The starting design is a 122-residue nanobody (VHH) directed at a HigA-family addiction module antidote protein from Alphaproteobacteria, possibly a single domain of it.

Target: MVKLDPVHPGEILKEEFLIPLELSARRFAEIVNVPANRITRLINGDVSVTADTAYRLSRALGTTPDFWLNLQNKYDLHIVEDNGDYDDIVPIAAA

Starting design: QVQLQESGGGLVQAGGSLRLSCAASGNTSGINVMGWYRQAPGKEREFVAGILRSGYPYYADSVKGRFTISRDNAKNTVYLQMNSLKPEDTAVYYCAVMSFSDSSYPSNRFYWGQGTQVTVSS

Residues are numbered sequentially along each chain, not by an antibody scheme. Every verdict on binding comes from a prediction of the interface, so structures and outcomes alike are computed rather than measured.

The nanobody sits on a largely helical surface. Its Val33, Tyr58, Met98 and Phe110 gather around target Leu21. In CDR2, Leu52 and Tyr56 lie against target Ile31, while in CDR3, Phe100 meets target Phe17 and Phe67. Binder Asn32, Tyr37, Tyr58 and Asn108 form hydrogen bonds to the target backbone. This design is the first baseline, and each step is compared with the best design so far.

## Step 1: Leu52→Val, Tyr56→Asp, Ser107→Thr

Binder Leu52 touches target Ile31 and Ala60, and Tyr56 touches target Arg27 and Ile31. Ser107 hydrogen-bonds to target Glu16 and rests on Phe67. Predicted affinity falls, and the baseline stays. The variant has no reliable placement, though shrinking both side chains over target Ile31 may cost nonpolar contact.

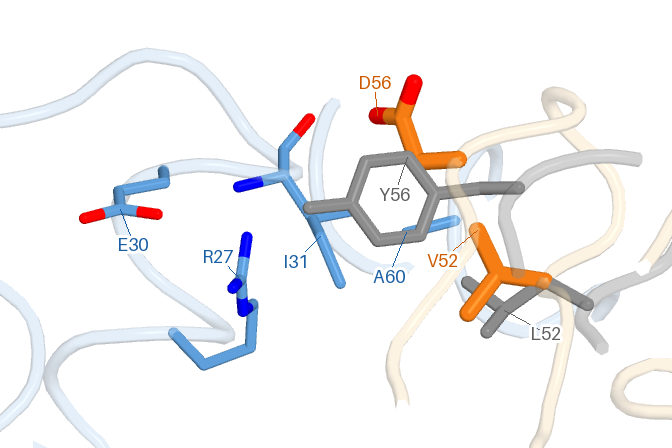
Tyr56→Asp and Leu52→Val near target Arg27, Ile31 and Ala60, with old side chains gray, new ones orange and target residues blue. Throughout, dashed lines are the polar contacts of just the one model drawn; the discussion ignores those that don't recur across predictions.

## Step 2: Tyr58→Ala

Binder Tyr58 lies against target Leu21 and Leu23 and hydrogen-bonds to the Leu21 backbone. Alanine is expected to reduce affinity greatly and is dropped. The model cannot settle on a binding position. A methyl group replaces neither the ring nor its hydroxyl, which suggests that this tyrosine is an anchor.

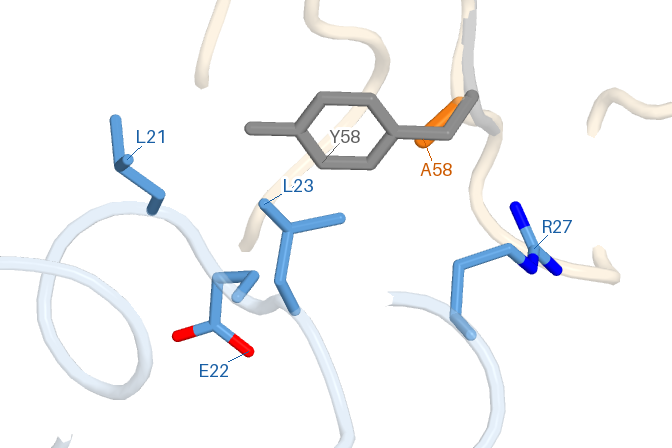
Tyr58→Ala, laid onto the baseline pose, beside target Leu21, Glu22 and Leu23.

## Step 3: Leu52→Phe, Tyr56→Val, Phe100→Trp

Binder Leu52 and Tyr56 share target Ile31, while Phe100 contacts target Phe17, Thr63 and Phe67. Predicted affinity is essentially unchanged, so the baseline stands.

Phe52 additionally reaches target Leu23, whereas Val56 only grazes Ile31. Trp100 keeps target Phe17 and both touches Leu61 and bonds to its backbone. Gains and losses may cancel, but there appears to be room for larger rings at 52 and 100 in this combination.

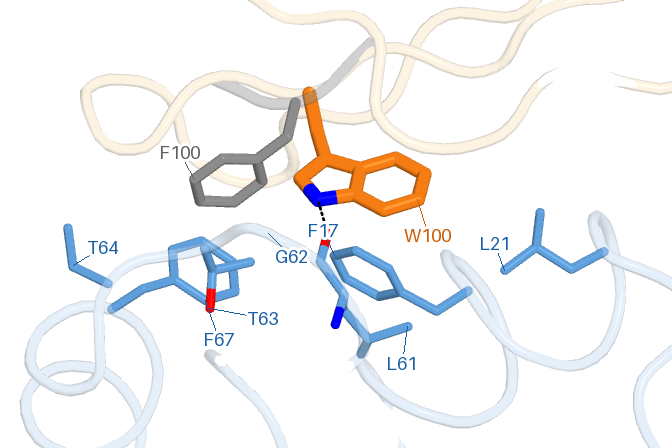
Phe100→Trp among target Phe17, Leu61, Thr63 and Phe67.

## Step 4: Leu52→Ser, Met98→Val

Binder Leu52 covers target Ile31 and Ala60, and Met98 reaches target Phe17 and Leu21. The pair comes out far behind in the prediction and is set aside. No dependable complex emerges. A small polar serine and a short branched valine could each leave a hydrophobic patch poorly covered.

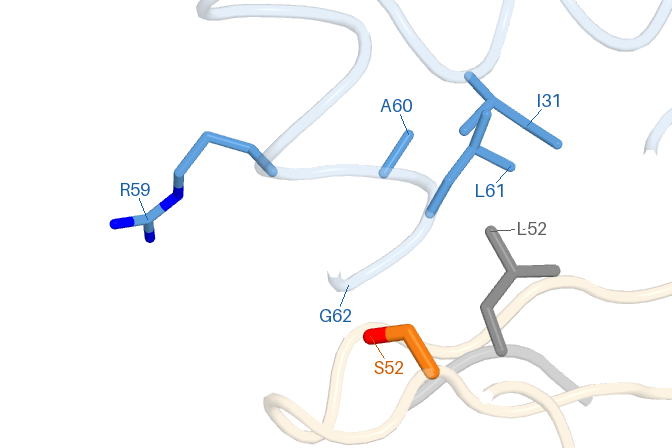
Leu52→Ser near target Ile31, Ala60 and Leu61.

## Step 5: Asp102→Glu, Pro106→Tyr

In the binder's CDR3, Asp102 just brushes target Thr64 and Phe67, and Pro106 brushes target Glu16. Predicted affinity rises, and both substitutions enter the baseline.

Glu102 hydrogen-bonds to the backbone and side chain of target Thr64 and rests against Phe67. Tyr106 meets target Ile12, while binder Ser107 loses its contact with target Phe67. Longer side chains probably span gaps the originals could not, though their separate shares are unknown.

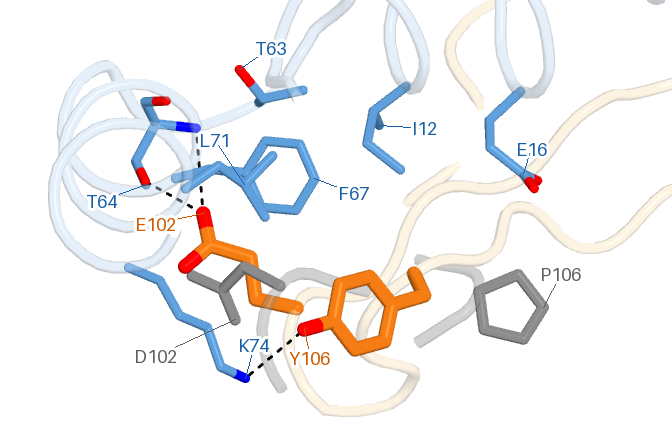
Asp102→Glu and Pro106→Tyr with target Ile12, Thr64, Phe67 and Lys74.

## Step 6: Tyr56→Arg, Ser107→Thr, Asn108→Ser

Binder Tyr56 lies on target Arg27 and Ile31, and Ser107 now has no consistent partner. Asn108 bonds to the backbone of target Glu16 and touches Phe17. Predicted affinity is much lower, leaving the baseline in place. With the binding position uncertain, the contacts offer no explanation.

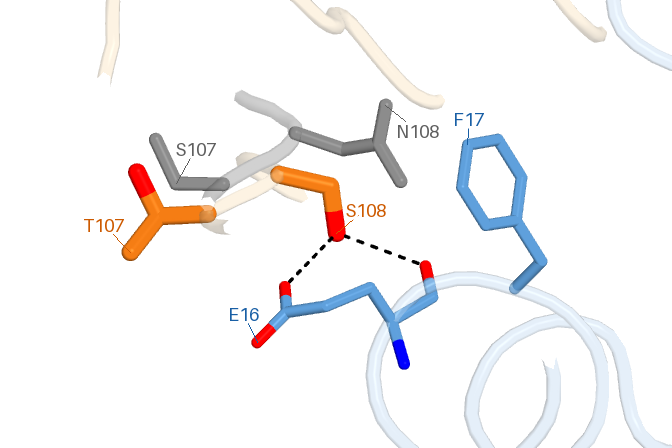
Asn108→Ser and Ser107→Thr beside target Glu16 and Phe17.

## Step 7: Val33→Ala, Leu52→Asn, Tyr56→Trp

Binder Val33 touches target Leu21, Leu52 touches target Ile31, and Tyr56 spans target Arg27 and Ile31. This variant comes out behind in the prediction and is not kept. Its placement is unresolved. A polar amide facing Ile31 is one plausible cost, and the bulk of tryptophan is another.

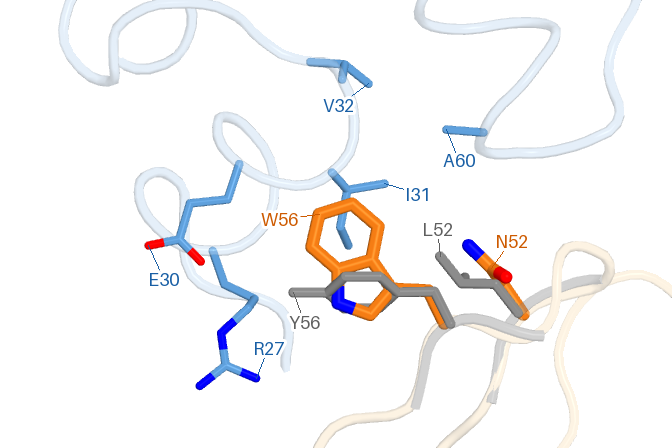
Leu52→Asn and Tyr56→Trp, laid onto the baseline pose, near target Arg27, Ile31 and Ala60.

## Step 8: Val33→Ala

Binder Val33, in CDR1 against target Leu21, is now substituted alone. Predicted affinity is higher, and Ala33 joins the baseline. This points to the CDR2 substitutions as the trouble in step 7.

Alanine scarcely reaches Leu21, and other contacts disappear, including binder Tyr37's bond to the backbone of target Pro20. These losses do not explain the gain, though a smaller residue may let its neighbours settle more comfortably.

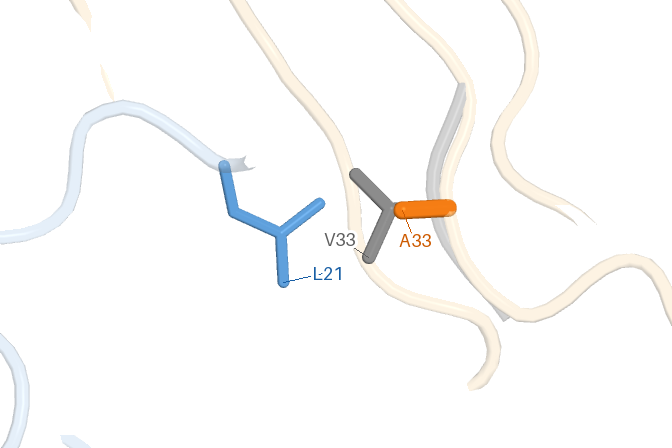
Val33→Ala next to target Leu21.

## Step 9: Ser54→Gly, Tyr56→Arg, Asn108→Ser

Binder Ser54 skims target Arg59, Tyr56 rests on target Ile31, and Asn108 bonds to the backbone of target Glu16. Together the substitutions are expected to enhance affinity, and all three are carried forward.

Gly54 forms a backbone-to-backbone hydrogen bond with target Ala60. Arg56 lies along target Ile31 and bonds to its backbone, while Ser108 bonds to both the backbone and side chain of target Glu16. Binder Leu52 gains target Leu23 and Leu61, and Ala33 closes onto target Leu21.

Glycine's flexibility may let CDR2 sit closer, but its effect is not isolated. Arg56 and Ser108 also appear in step 6, so their value may depend on their neighbours.

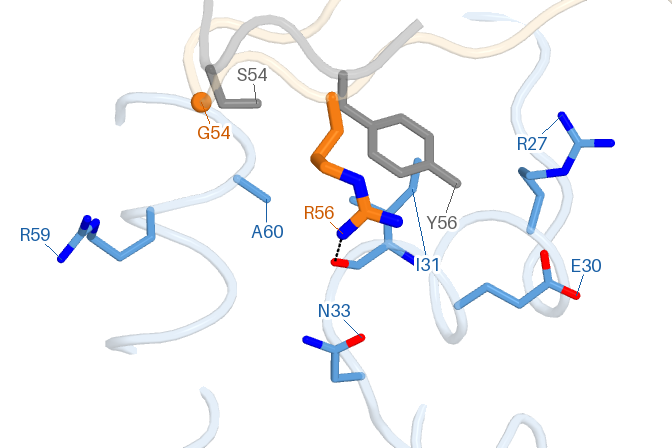
Tyr56→Arg and Ser54→Gly with target Ile31, Arg59 and Ala60.

## Step 10: Ser107→Thr

Binder Ser107 makes only glancing contact with target Glu16. Predicted affinity holds level, and serine stays. Threonine is equally peripheral, so its extra methyl seems to find nothing to engage. This variant contains every substitution from step 6, suggesting that Ala33, Gly54 or both make that combination tolerable.

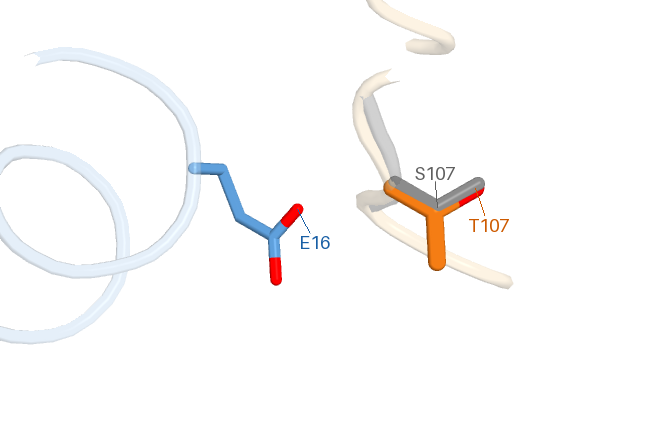
Ser107→Thr beside target Glu16.

## Step 11: Tyr58→Trp, Phe100→Leu

Binder Tyr58 still engages target Leu21 and Leu23, and Phe100 now sits among target Ile12, Glu16, Phe17 and Phe67. Predicted affinity falls sharply, and neither change is kept. There is no trustworthy pose to inspect. Tryptophan lacks tyrosine's hydroxyl and leucine lacks an aromatic face, so either could be responsible.

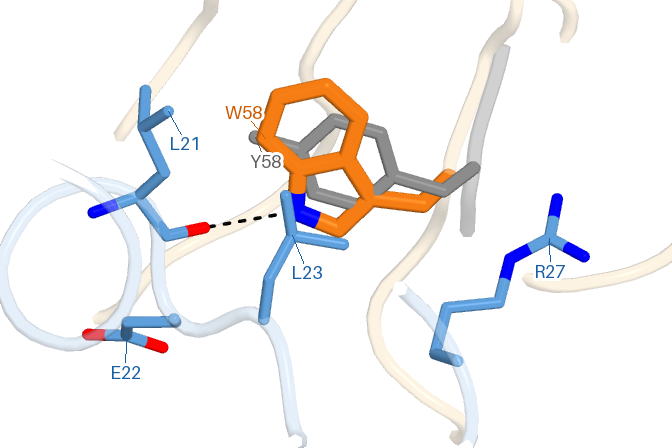
Tyr58→Trp near target Leu21, Leu23 and Arg27.

## Step 12: Phe110→Leu

Binder Phe110 rests on target Pro20. With leucine, predicted affinity is lower, so phenylalanine remains. Leu110 hardly reaches the proline, and contacts gained by binder Asn32 and Tyr37 do not compensate. Aromatic rings stack well against proline, which is probably what is lost.

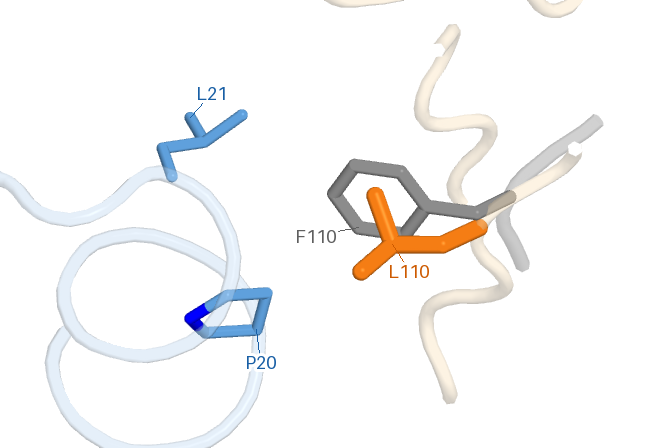
Phe110→Leu with target Pro20 and Leu21.

## Step 13: Leu52→Tyr, Arg53→Tyr, Phe100→Lys

Binder Leu52 nestles among target Leu23, Ile31, Ala60 and Leu61, and Arg53 lies over target Leu61 and Gly62. Phe100 occupies the patch around target Phe17 and Phe67. The prediction puts this variant far behind, and the baseline holds. No clear binding arrangement is found. Charged lysine in a hydrophobic site is a likely penalty, and the tyrosines may crowd CDR2.

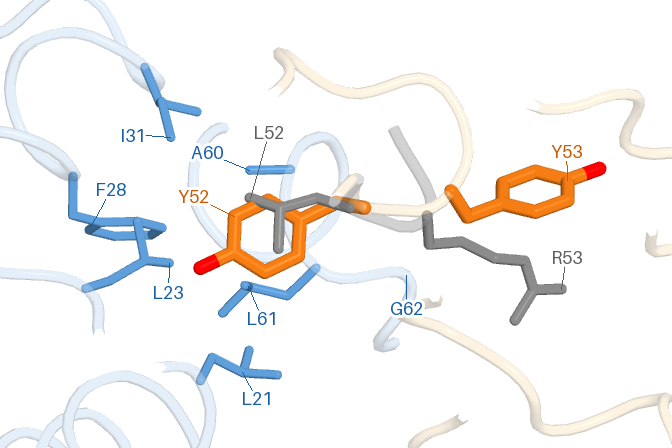
Leu52→Tyr and Arg53→Tyr, laid onto the baseline pose, near target Leu23, Ile31, Leu61 and Gly62.

## Step 14: Glu102→Arg, Phe110→Ile

Binder Glu102 bonds to target Thr64 and touches Thr63 and Phe67, while Phe110 covers target Pro20. These substitutions are expected to reduce affinity severely and are discarded. The complex cannot be modelled with confidence. Arginine presumably cannot accept the hydrogen bonds that glutamate does, and position 110 again loses its ring.

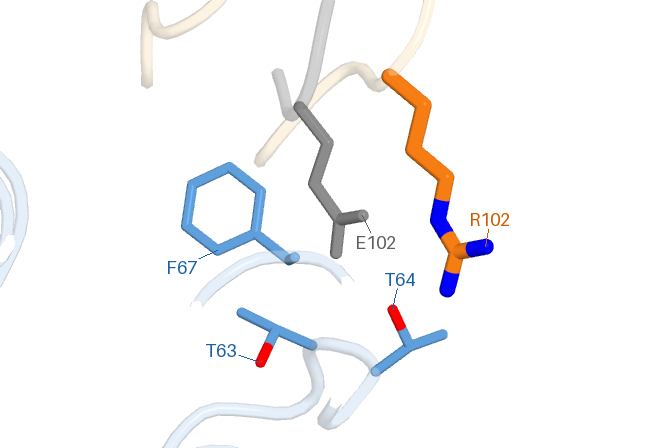
Glu102→Arg beside target Thr63, Thr64 and Phe67.

## Step 15: Asn32→Thr

Binder Asn32, in CDR1, hydrogen-bonds to the backbone of target Leu61. Predicted affinity falls, and asparagine is retained. Thr32 touches target Phe17 and Leu61 without that bond, and binder Phe100 loses target Ile12. The amide's hydrogen bond appears to be worth more than the added packing.

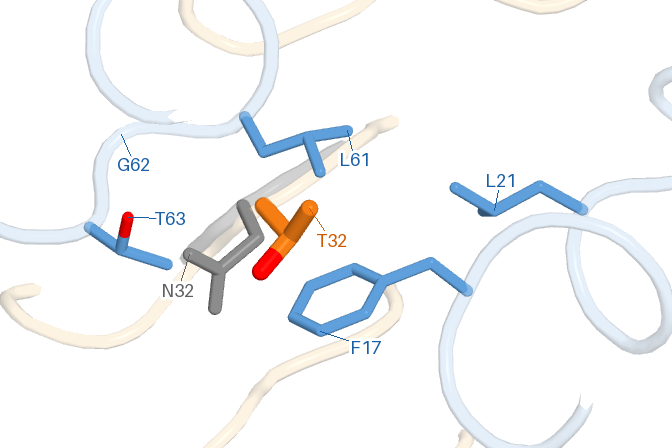
Asn32→Thr near target Phe17, Leu61 and Gly62.

## Step 16: Leu52→Phe, Arg56→Ile, Phe110→Tyr

Binder Leu52 contacts target Leu23, Ile31, Ala60 and Leu61. Arg56 bonds to the backbone of target Ile31, and Phe110 lies on target Pro20. Predicted affinity is far lower, and the baseline is unchanged.

Phe52 trades target Ile31 for Leu21, and Ile56 keeps nonpolar contact but loses the backbone bond. Binder Gly54's bond to target Ala60 also goes, as does Phe100's contact with target Ile12. Tyr110 keeps target Pro20 and adds a bond to the Glu16 backbone, so a disturbed CDR2 seems the likelier cause.

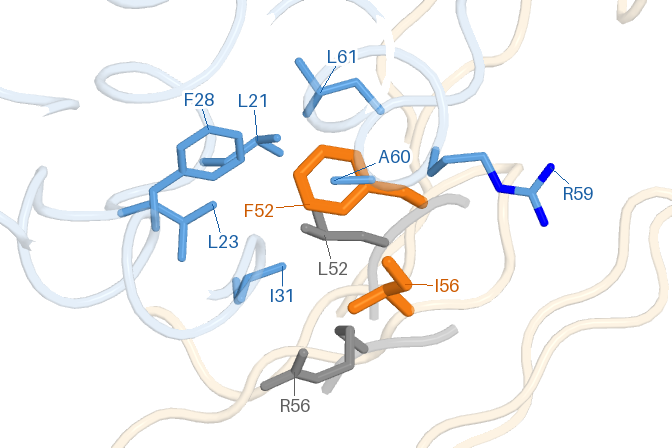
Leu52→Phe and Arg56→Ile among target Leu21, Leu23, Ile31 and Ala60.

## The resulting design

The best design is the baseline from step 9: QVQLQESGGGLVQAGGSLRLSCAASGNTSGINAMGWYRQAPGKEREFVAGILRGGRPYYADSVKGRFTISRDNAKNTVYLQMNSLKPEDTAVYYCAVMSFSESSYYSSRFYWGQGTQVTVSS

It carries Val33→Ala, Ser54→Gly, Tyr56→Arg, Asp102→Glu, Pro106→Tyr and Asn108→Ser. Its predicted affinity is far higher than that of the start, and its interface is modelled with confidence.

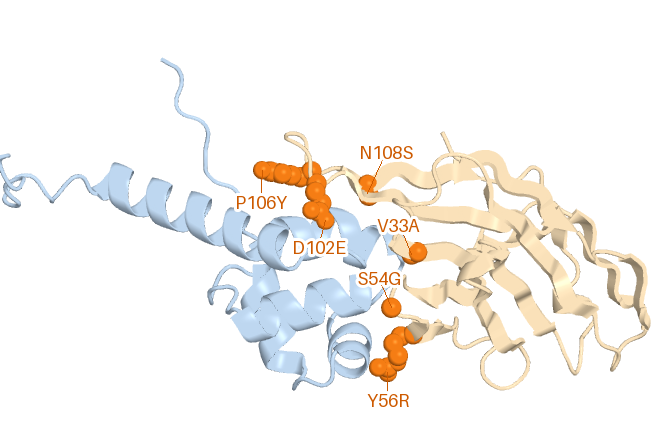
The final complex, with the target pale blue, the binder pale orange and side chains that differ from the start as orange spheres.

## What this target wants

The predictions favor a hydrophobic centre with well-placed rings: binder Tyr58 on target Leu21 and Leu23, Phe100 against target Phe17 and Phe67, and Phe110 on target Pro20. Binder Leu52 and Met98 fill the adjoining nonpolar patches, and a small alanine suits position 33. Tyr106 extends the interface over target Ile12, Phe67 and Leu71 and bonds to Lys74.

Around that centre, they favor hydrogen bonds to the target backbone. In binder-to-target order, these are Asn32 to Leu61, Gly54 to Ala60, Arg56 to Ile31, Glu102 to Thr64 and Ser108 to Glu16. Binder position 107 accepts serine or threonine.

Single substitutions argue against trimming Tyr58 to alanine, replacing Phe110 with leucine, or exchanging Asn32 for threonine. With less certainty, because the evidence comes from combined substitutions, the predictions also disfavor small or polar residues at 52, a shorter side chain at 98, a nonaromatic residue at 100 and a positive charge at 102.